# Minibinder variants against a SpoVT-AbrB domain-containing protein

The target is a SpoVT-AbrB domain-containing protein from Betaproteobacteria.

Target sequence: MATLASLKLVAAKKPTNQPPVVQRRNKLSSKVFEQIQLAHAQSRGESYAPTKNKTVTSTGGERVVVTVPKRIKPWWFVAENGKCCIAIRYGAKVIELAKGKTAIEVANPDALIEALEAVNVAVLAGELDSQIEAVSGQLRSGFLK

Starting binder: GEEDAEFLDAAEAFWKNMMVPEDIEAFVARFGADRPLVREFREYYENYEDDEAIEDFIEENRQ

Structure prediction before any mutation:
């Protein structure tokens, strides 16, 4: 059994100074991952309802932890031509993936998952950095009145 | 008061639009960076590991 005295105690702290471009990639990748989990659940006829813990005050005045569902809205939709399309979102805005292209058209549920996985790889590789900067810059300017 | 409600609405939008910690300086300055509610939000946001904590902060302070 390890004791505290047998451990190497140090004054280190977690480094948090990633460049903003990498932070934006990570934020988007986290949302794409949620969409991949949602798509997997849909393909199996299941609901995807990840939970979070929330601390509330009980009737007796004690603080207790309860589990509540996290709401995730799918990024895919049926277009007017009847085909399934995915809009990749950064906050409230849709990313323009290529000039004039605001969606990915897919044929079936497996293609939906494959497309989302390909988007996640592209995001993390930096392939969408300009597109992300364009939408995040517009969003950021809305907070500077 | 009204200033706190205005800040919480803006903070929720800031968080939901996936702003990163480096975006926060100009945002909090707009609302008075030394105000207790604004300082507490910044503290939660800079510790960034838990989006659910930020959501809970906003909901609790709307009470």
């Amino acid at each position: 059994m390890a004791t505290l005295a047998s451990l190497k105690l140090v004054a280190a702290k977690k480094p948090t100074n990633q460049p903003p471009v990498v932070q934006r990639r990570n934020k988007l990748s986290s949302k794409v991952f949620e969409q991949i989990q949602l798509a997997h659940a849909q393909s199996r006829g299941e609901s995807y309802a990840p939970t979070k813990n929330k601390t509330v005050t009980s009737t007796g005045g004690e603080r207790v932890v309860v589990t509540v569902p996290k709401r995730i809205k799918p990024w895919w939709f049926v277009a007017e031509n009847g085909k399934c399309c995915i809009a990749i979102r950064y906050g409230a805005k849709v990313i323009e993936l290529a000039k004039g292209k605001t969606a990915i058209e897919v044929a079936n549920p497996d293609a939906l998952i494959e497309a989302l996985e390909a988007v996640n790889v592209a995001v993390l590789a930096g392939e969408l950095d300009s597109q992300i900067e364009a939408v995040s810059g517009q969003l950021r300017s809305g907070f500077l009145k | 008061g009204e200033e706190d409600a205005e800040f919480l609405d803006a903070a929720e939008a800031f968080w939901k639009n996936m702003m990163v910690p480096e975006d926060i300086e100009a945002f909090v300055a707009r609302f008075g960076a030394d105000r207790p509610l604004v300082r507490e939000f910044r503290e939660y946001y800079e510790n960034y590991e838990d989006d659910e904590a930020i959501e809970d902060f906003i909901e609790e302070n709307r009470q």

Every structure and outcome here is a computed prediction, not an experimental measurement.

1. E52->D leaves predicted binding about the same. In the binder's fourth helix, E52 rests against target K52. The shorter aspartate keeps that contact and adds a salt bridge to target K70, with no evident benefit. The starting design remains the template, the best design so far and the base for the next variant.

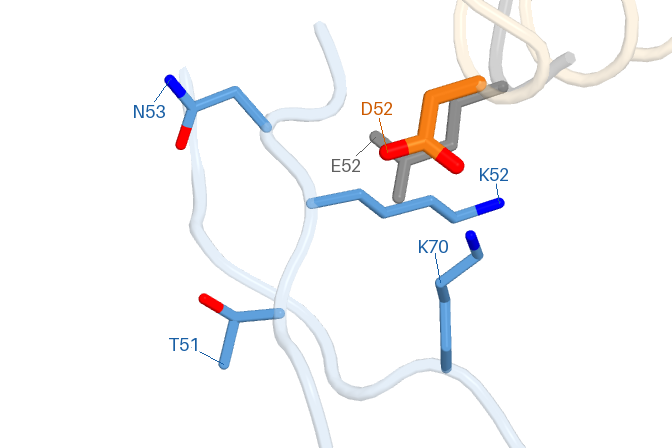
E52->D, with the old side chain gray, the new one orange, and target T51, K52, N53 and K70 blue. Dashes in these pictures mark polar contacts in a single prediction; the text counts only contacts that most of the models share.

2. V20->I is predicted to strengthen binding. Valine, in the loop after the binder's first helix, lies against target Q23, R24 and K27. Isoleucine keeps these contacts and also reaches target P20, so its extra carbon probably covers more of this target helix. The variant becomes the template.

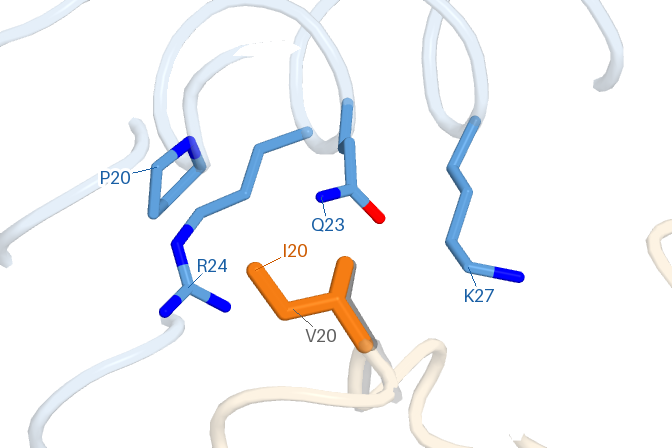
V20->I beside target P20, Q23, R24 and K27.

3. With N17->W + D51->Q, the modelled interaction gets much weaker. In the template, N17 hydrogen-bonds to the backbone of target A92 and touches target L139 and F143, while binder D51 forms a salt bridge with target K31. The variant cannot be placed reliably on the target. Added bulk at 17, lost charge at 51 or both could be responsible.

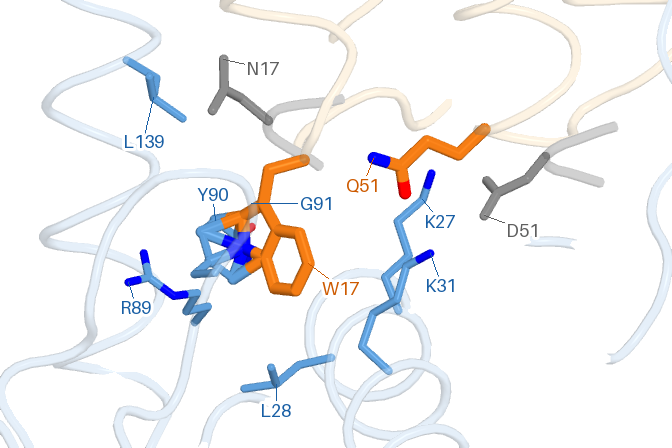
N17->W + D51->Q with target residues including K31, Y90, G91 and L139.

4. N17->E has a strongly negative predicted effect. No dependable bound arrangement emerges. Glutamate is longer than asparagine, is charged and lacks its amide hydrogen-bond donor, so it may be unable to reproduce the bond to the backbone of target A92.

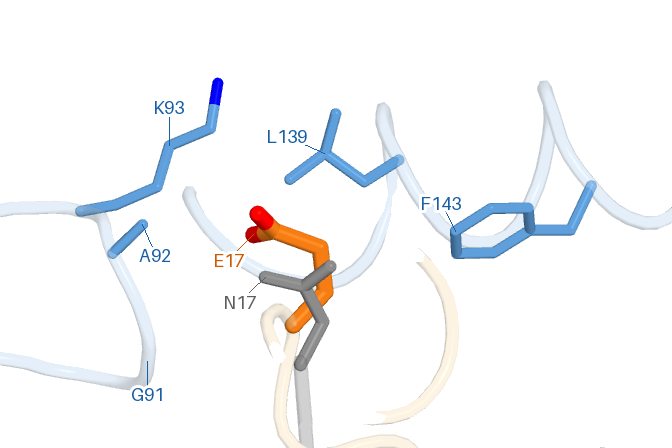
N17->E near target G91, A92, K93, L139 and F143.

5. A53->E is predicted to weaken binding. Neither residue at this fourth-helix position makes lasting contact with the target, and elsewhere binder Y48 gains a hydrogen bond to target K27. The contacts do not explain the decline.

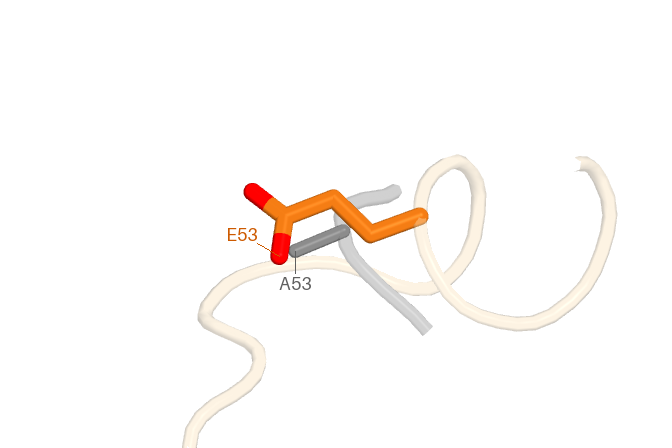
A53->E, with no target residue close enough to draw.

6. A10->W makes the modelled interaction weaker. Alanine in the first helix only grazes target F143, whereas tryptophan lies against it. However, binder N17 loses its own contact with F143, and binder R30 loses target K145. The large ring may gain its place at the expense of the surrounding fit.

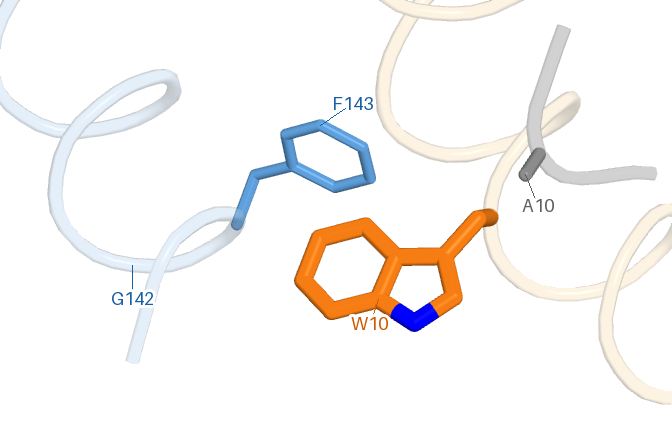
A10->W beside target G142 and F143.

7. For I20->D, the predicted effect is strongly negative. Isoleucine's contacts with target P20, Q23, R24 and K27 give way to an uncertain placement of the binder. Although R24 and K27 are positively charged, this site seems to favor a hydrophobic partner for their carbon stems, consistent with valine and isoleucine both fitting.

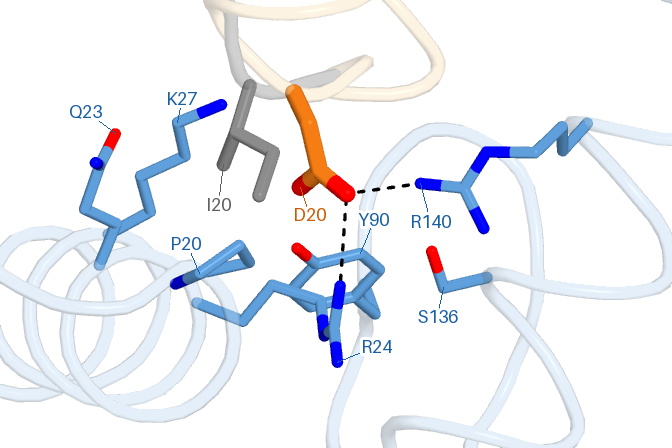
I20->D among target residues including P20, Q23, R24 and K27.

8. D23->T is predicted to weaken binding greatly. From the binder's second helix, D23 forms salt bridges with target R24 and R140, linking two target helices. The variant has no trustworthy bound structure, plausibly because neutral threonine cannot balance the neighboring arginines.

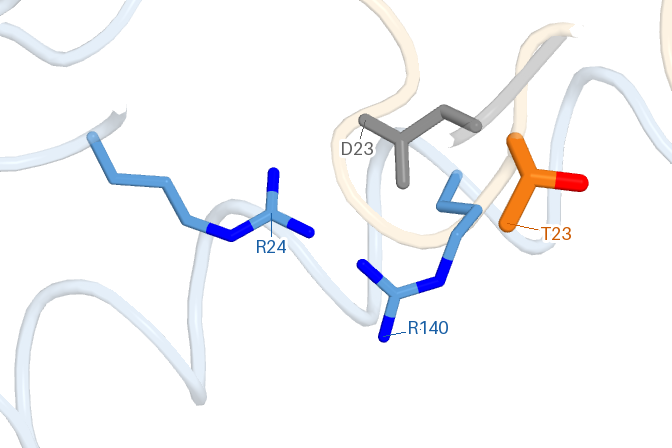
D23->T laid onto the template's pose, with target R24 and R140.

9. The modelled interaction gets far weaker with M18->F. In the binder's loop, M18 nestles among target K27, L28, K31, Y90 and G91, and its backbone hydrogen-bonds to Y90. With phenylalanine, the binder's position becomes uncertain. Both side chains are hydrophobic, so shape is the likely problem: a rigid ring may not fit where flexible methionine does.

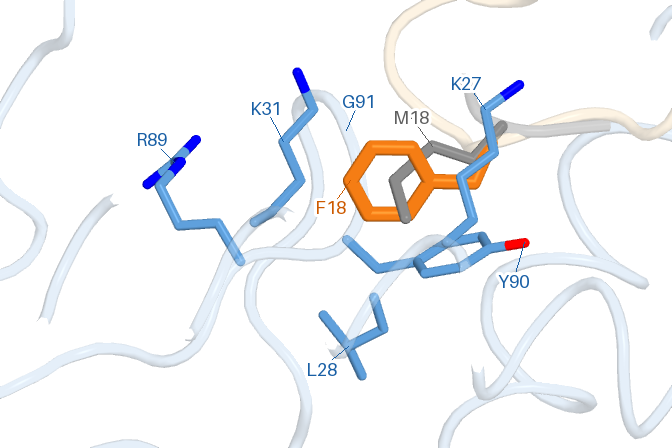
M18->F among target K27, L28, K31, R89, Y90 and G91.

10. F14->Y + D56->Y has a large negative predicted effect. Binder F14 sits against target F143, and binder D56 just brushes target N53. The variant yields no reliable complex, so a hydroxyl added to a hydrophobic contact cannot be separated from extra bulk at 56. The template still carries only V20->I.

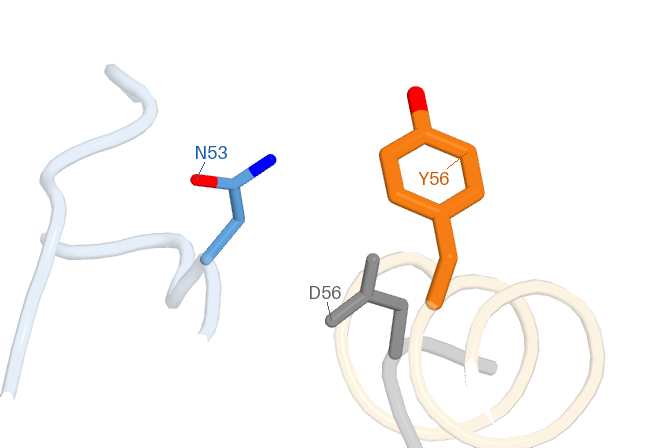
D56->Y beside target N53.

11. A26->P + F27->L is predicted to strengthen binding. In the second helix, proline keeps alanine's contact with target L144, while leucine gives up phenylalanine's steady contact with target F143. Binder N17 also loses F143, and binder E22 loses target P20. These losses do not explain the gain, and this variant cannot assign it to either edit. Both enter the template.

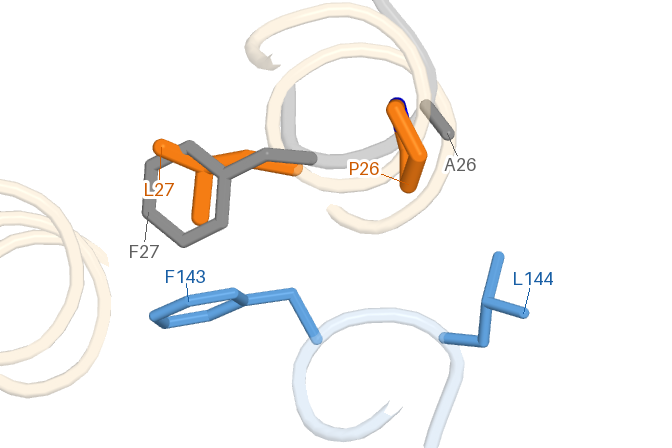
A26->P + F27->L beside target F143 and L144.

12. F31->Y has an essentially neutral predicted effect. Neither ring at this second-helix position holds a steady contact with the target, so the added hydroxyl probably has little to act on. The template keeps F31.

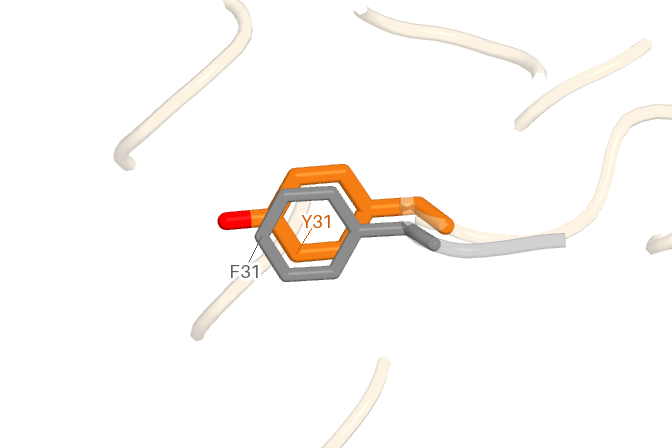
F31->Y, with no target residue within drawing range.

13. With D56->Q, the modelled interaction gets stronger. Aspartate only skims target K54, whereas glutamine lies against target T55 and hydrogen-bonds to its backbone. A longer, neutral amide seems well suited to reaching this strand. Elsewhere, binder E22 regains target P20, binder P26 meets target R140, and binder L27 settles against target F143. The edit joins the template.

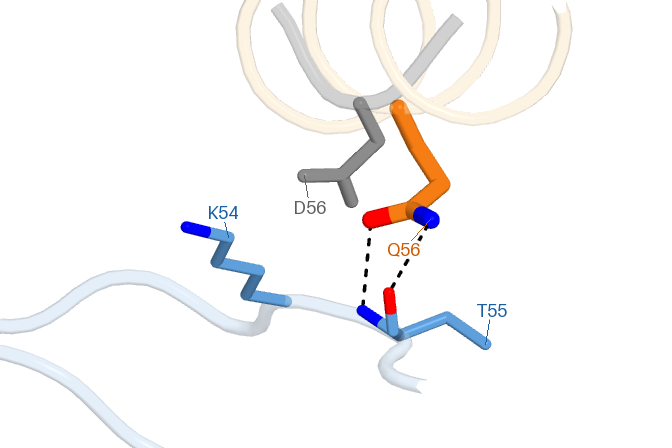
D56->Q beside target K54 and T55.

14. E52->N leaves the modelled interaction about unchanged. Glutamate here touches target K52 and hydrogen-bonds to the backbone of target N53, while asparagine scarcely reaches K52. Together with the earlier aspartate variant, this suggests that contacts from binder position 52 contribute little. E52 stays.

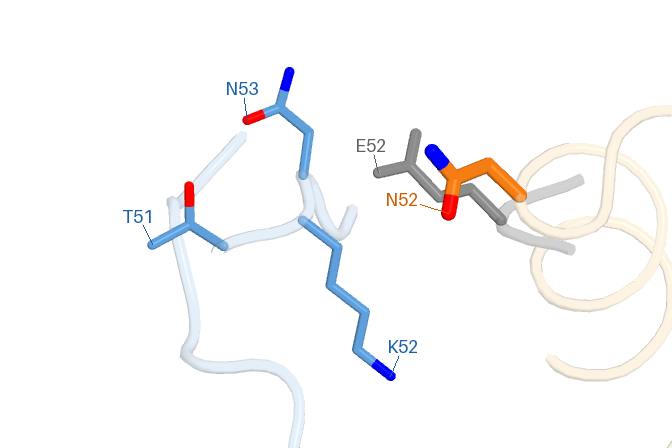
E52->N near target T51, K52 and N53.

15. A13->L + Q56->D is predicted to weaken binding. Leucine in the first helix touches target F143, as alanine does. Aspartate at 56 gives up the packing and hydrogen bond with target T55, and binder P26 loses target R140. Undoing the favorable glutamine edit could account for the decline, which leaves leucine's own effect unclear.

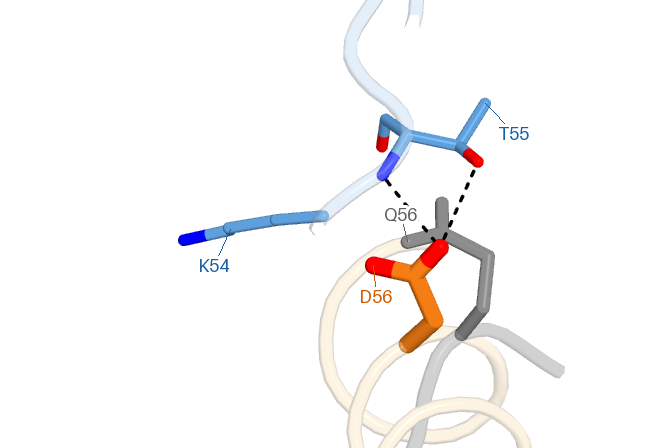
Q56->D beside target K54 and T55.

16. The predicted effect of A13->L + N17->E is strongly negative. Glutamate still touches target L139 but lacks asparagine's hydrogen bond to the backbone of target A92. Binder position 13 loses steady contact with target F143, and binder P26 loses target R140. N17->E is the likelier cause, since it is very damaging alone in variant 4.

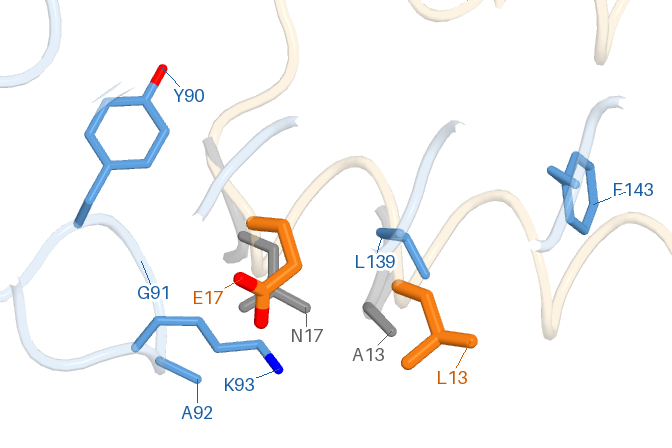
A13->L + N17->E with target residues including A92, L139 and F143.

17. R30->Y makes the modelled interaction weaker. Arginine in the second helix lies along target K145, whereas tyrosine contacts target L144. Binder P26 then loses target R140, F143 and L144, suggesting that the ring displaces it from the target's last helix. The template keeps R30.

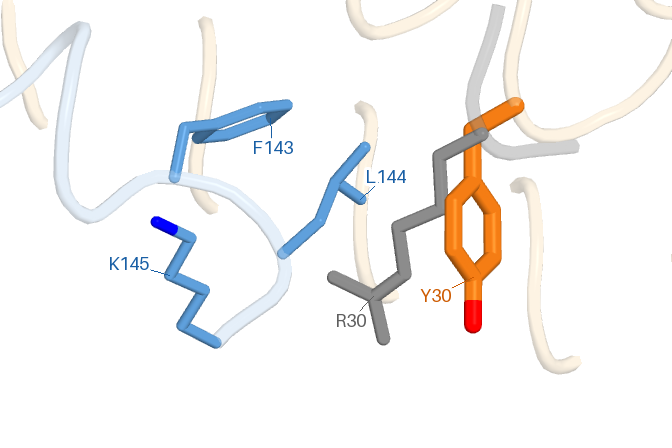
R30->Y near target F143, L144 and K145.

18. L27->F is predicted to weaken binding. Both side chains touch target F143, but with phenylalanine restored, binder P26 loses target R140 and F143. The smaller leucine may let proline sit closer. This isolates a benefit of L27 when P26 is present, although proline's own contribution remains unresolved. L27 stays.

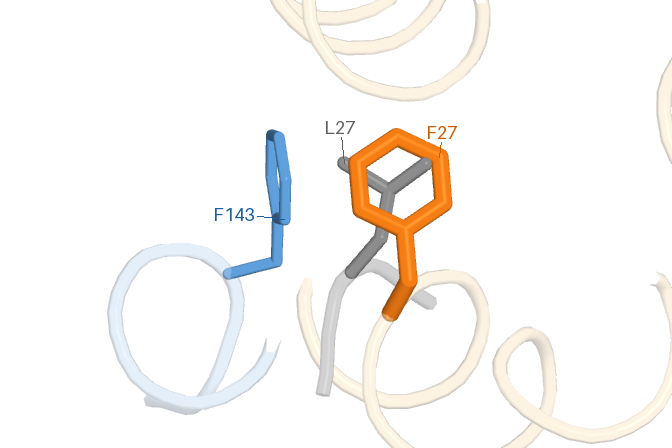
L27->F beside target F143.

The best design is variant 13, which carries V20->I + A26->P + F27->L + D56->Q. Its modelled interaction is far stronger than the starting binder's, and its interface is predicted with confidence.

Final binder: GEEDAEFLDAAEAFWKNMMIPEDIEPLVARFGADRPLVREFREYYENYEDDEAIEQFIEENRQ

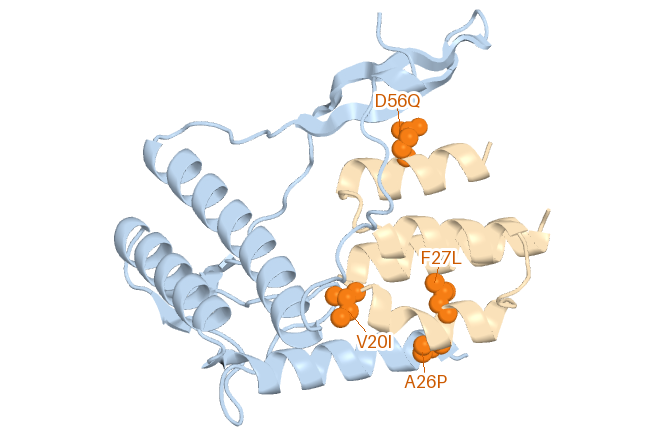
The final complex, with the target pale blue, the binder pale orange and side chains that differ from the start as orange spheres.

The predictions favor a binder anchored by its 17–23 segment: asparagine at 17 for the backbone of target A92, flexible methionine at 18 beside target L28 and Y90, hydrophobic isoleucine at 20 along the target's P20–K27 stretch, and aspartate at 23 between target R24 and R140. Binder A13, F14 and the unedited M19 give target F143 nonpolar neighbors. Beside them, the preferred combination is P26 with a modestly sized leucine at 27 and arginine at 30. On the fourth helix, glutamine at 56 supplies an amide for the backbone of target T55, while binder positions 31 and 52 tolerate the similar residues tried.

The predictions disfavor acids at binder positions 17, 20, 53 and 56, loss of the acid at 23, and aromatic rings at 10, 18, 27 and 30. An added contact tends to look most useful when the neighboring contacts survive it.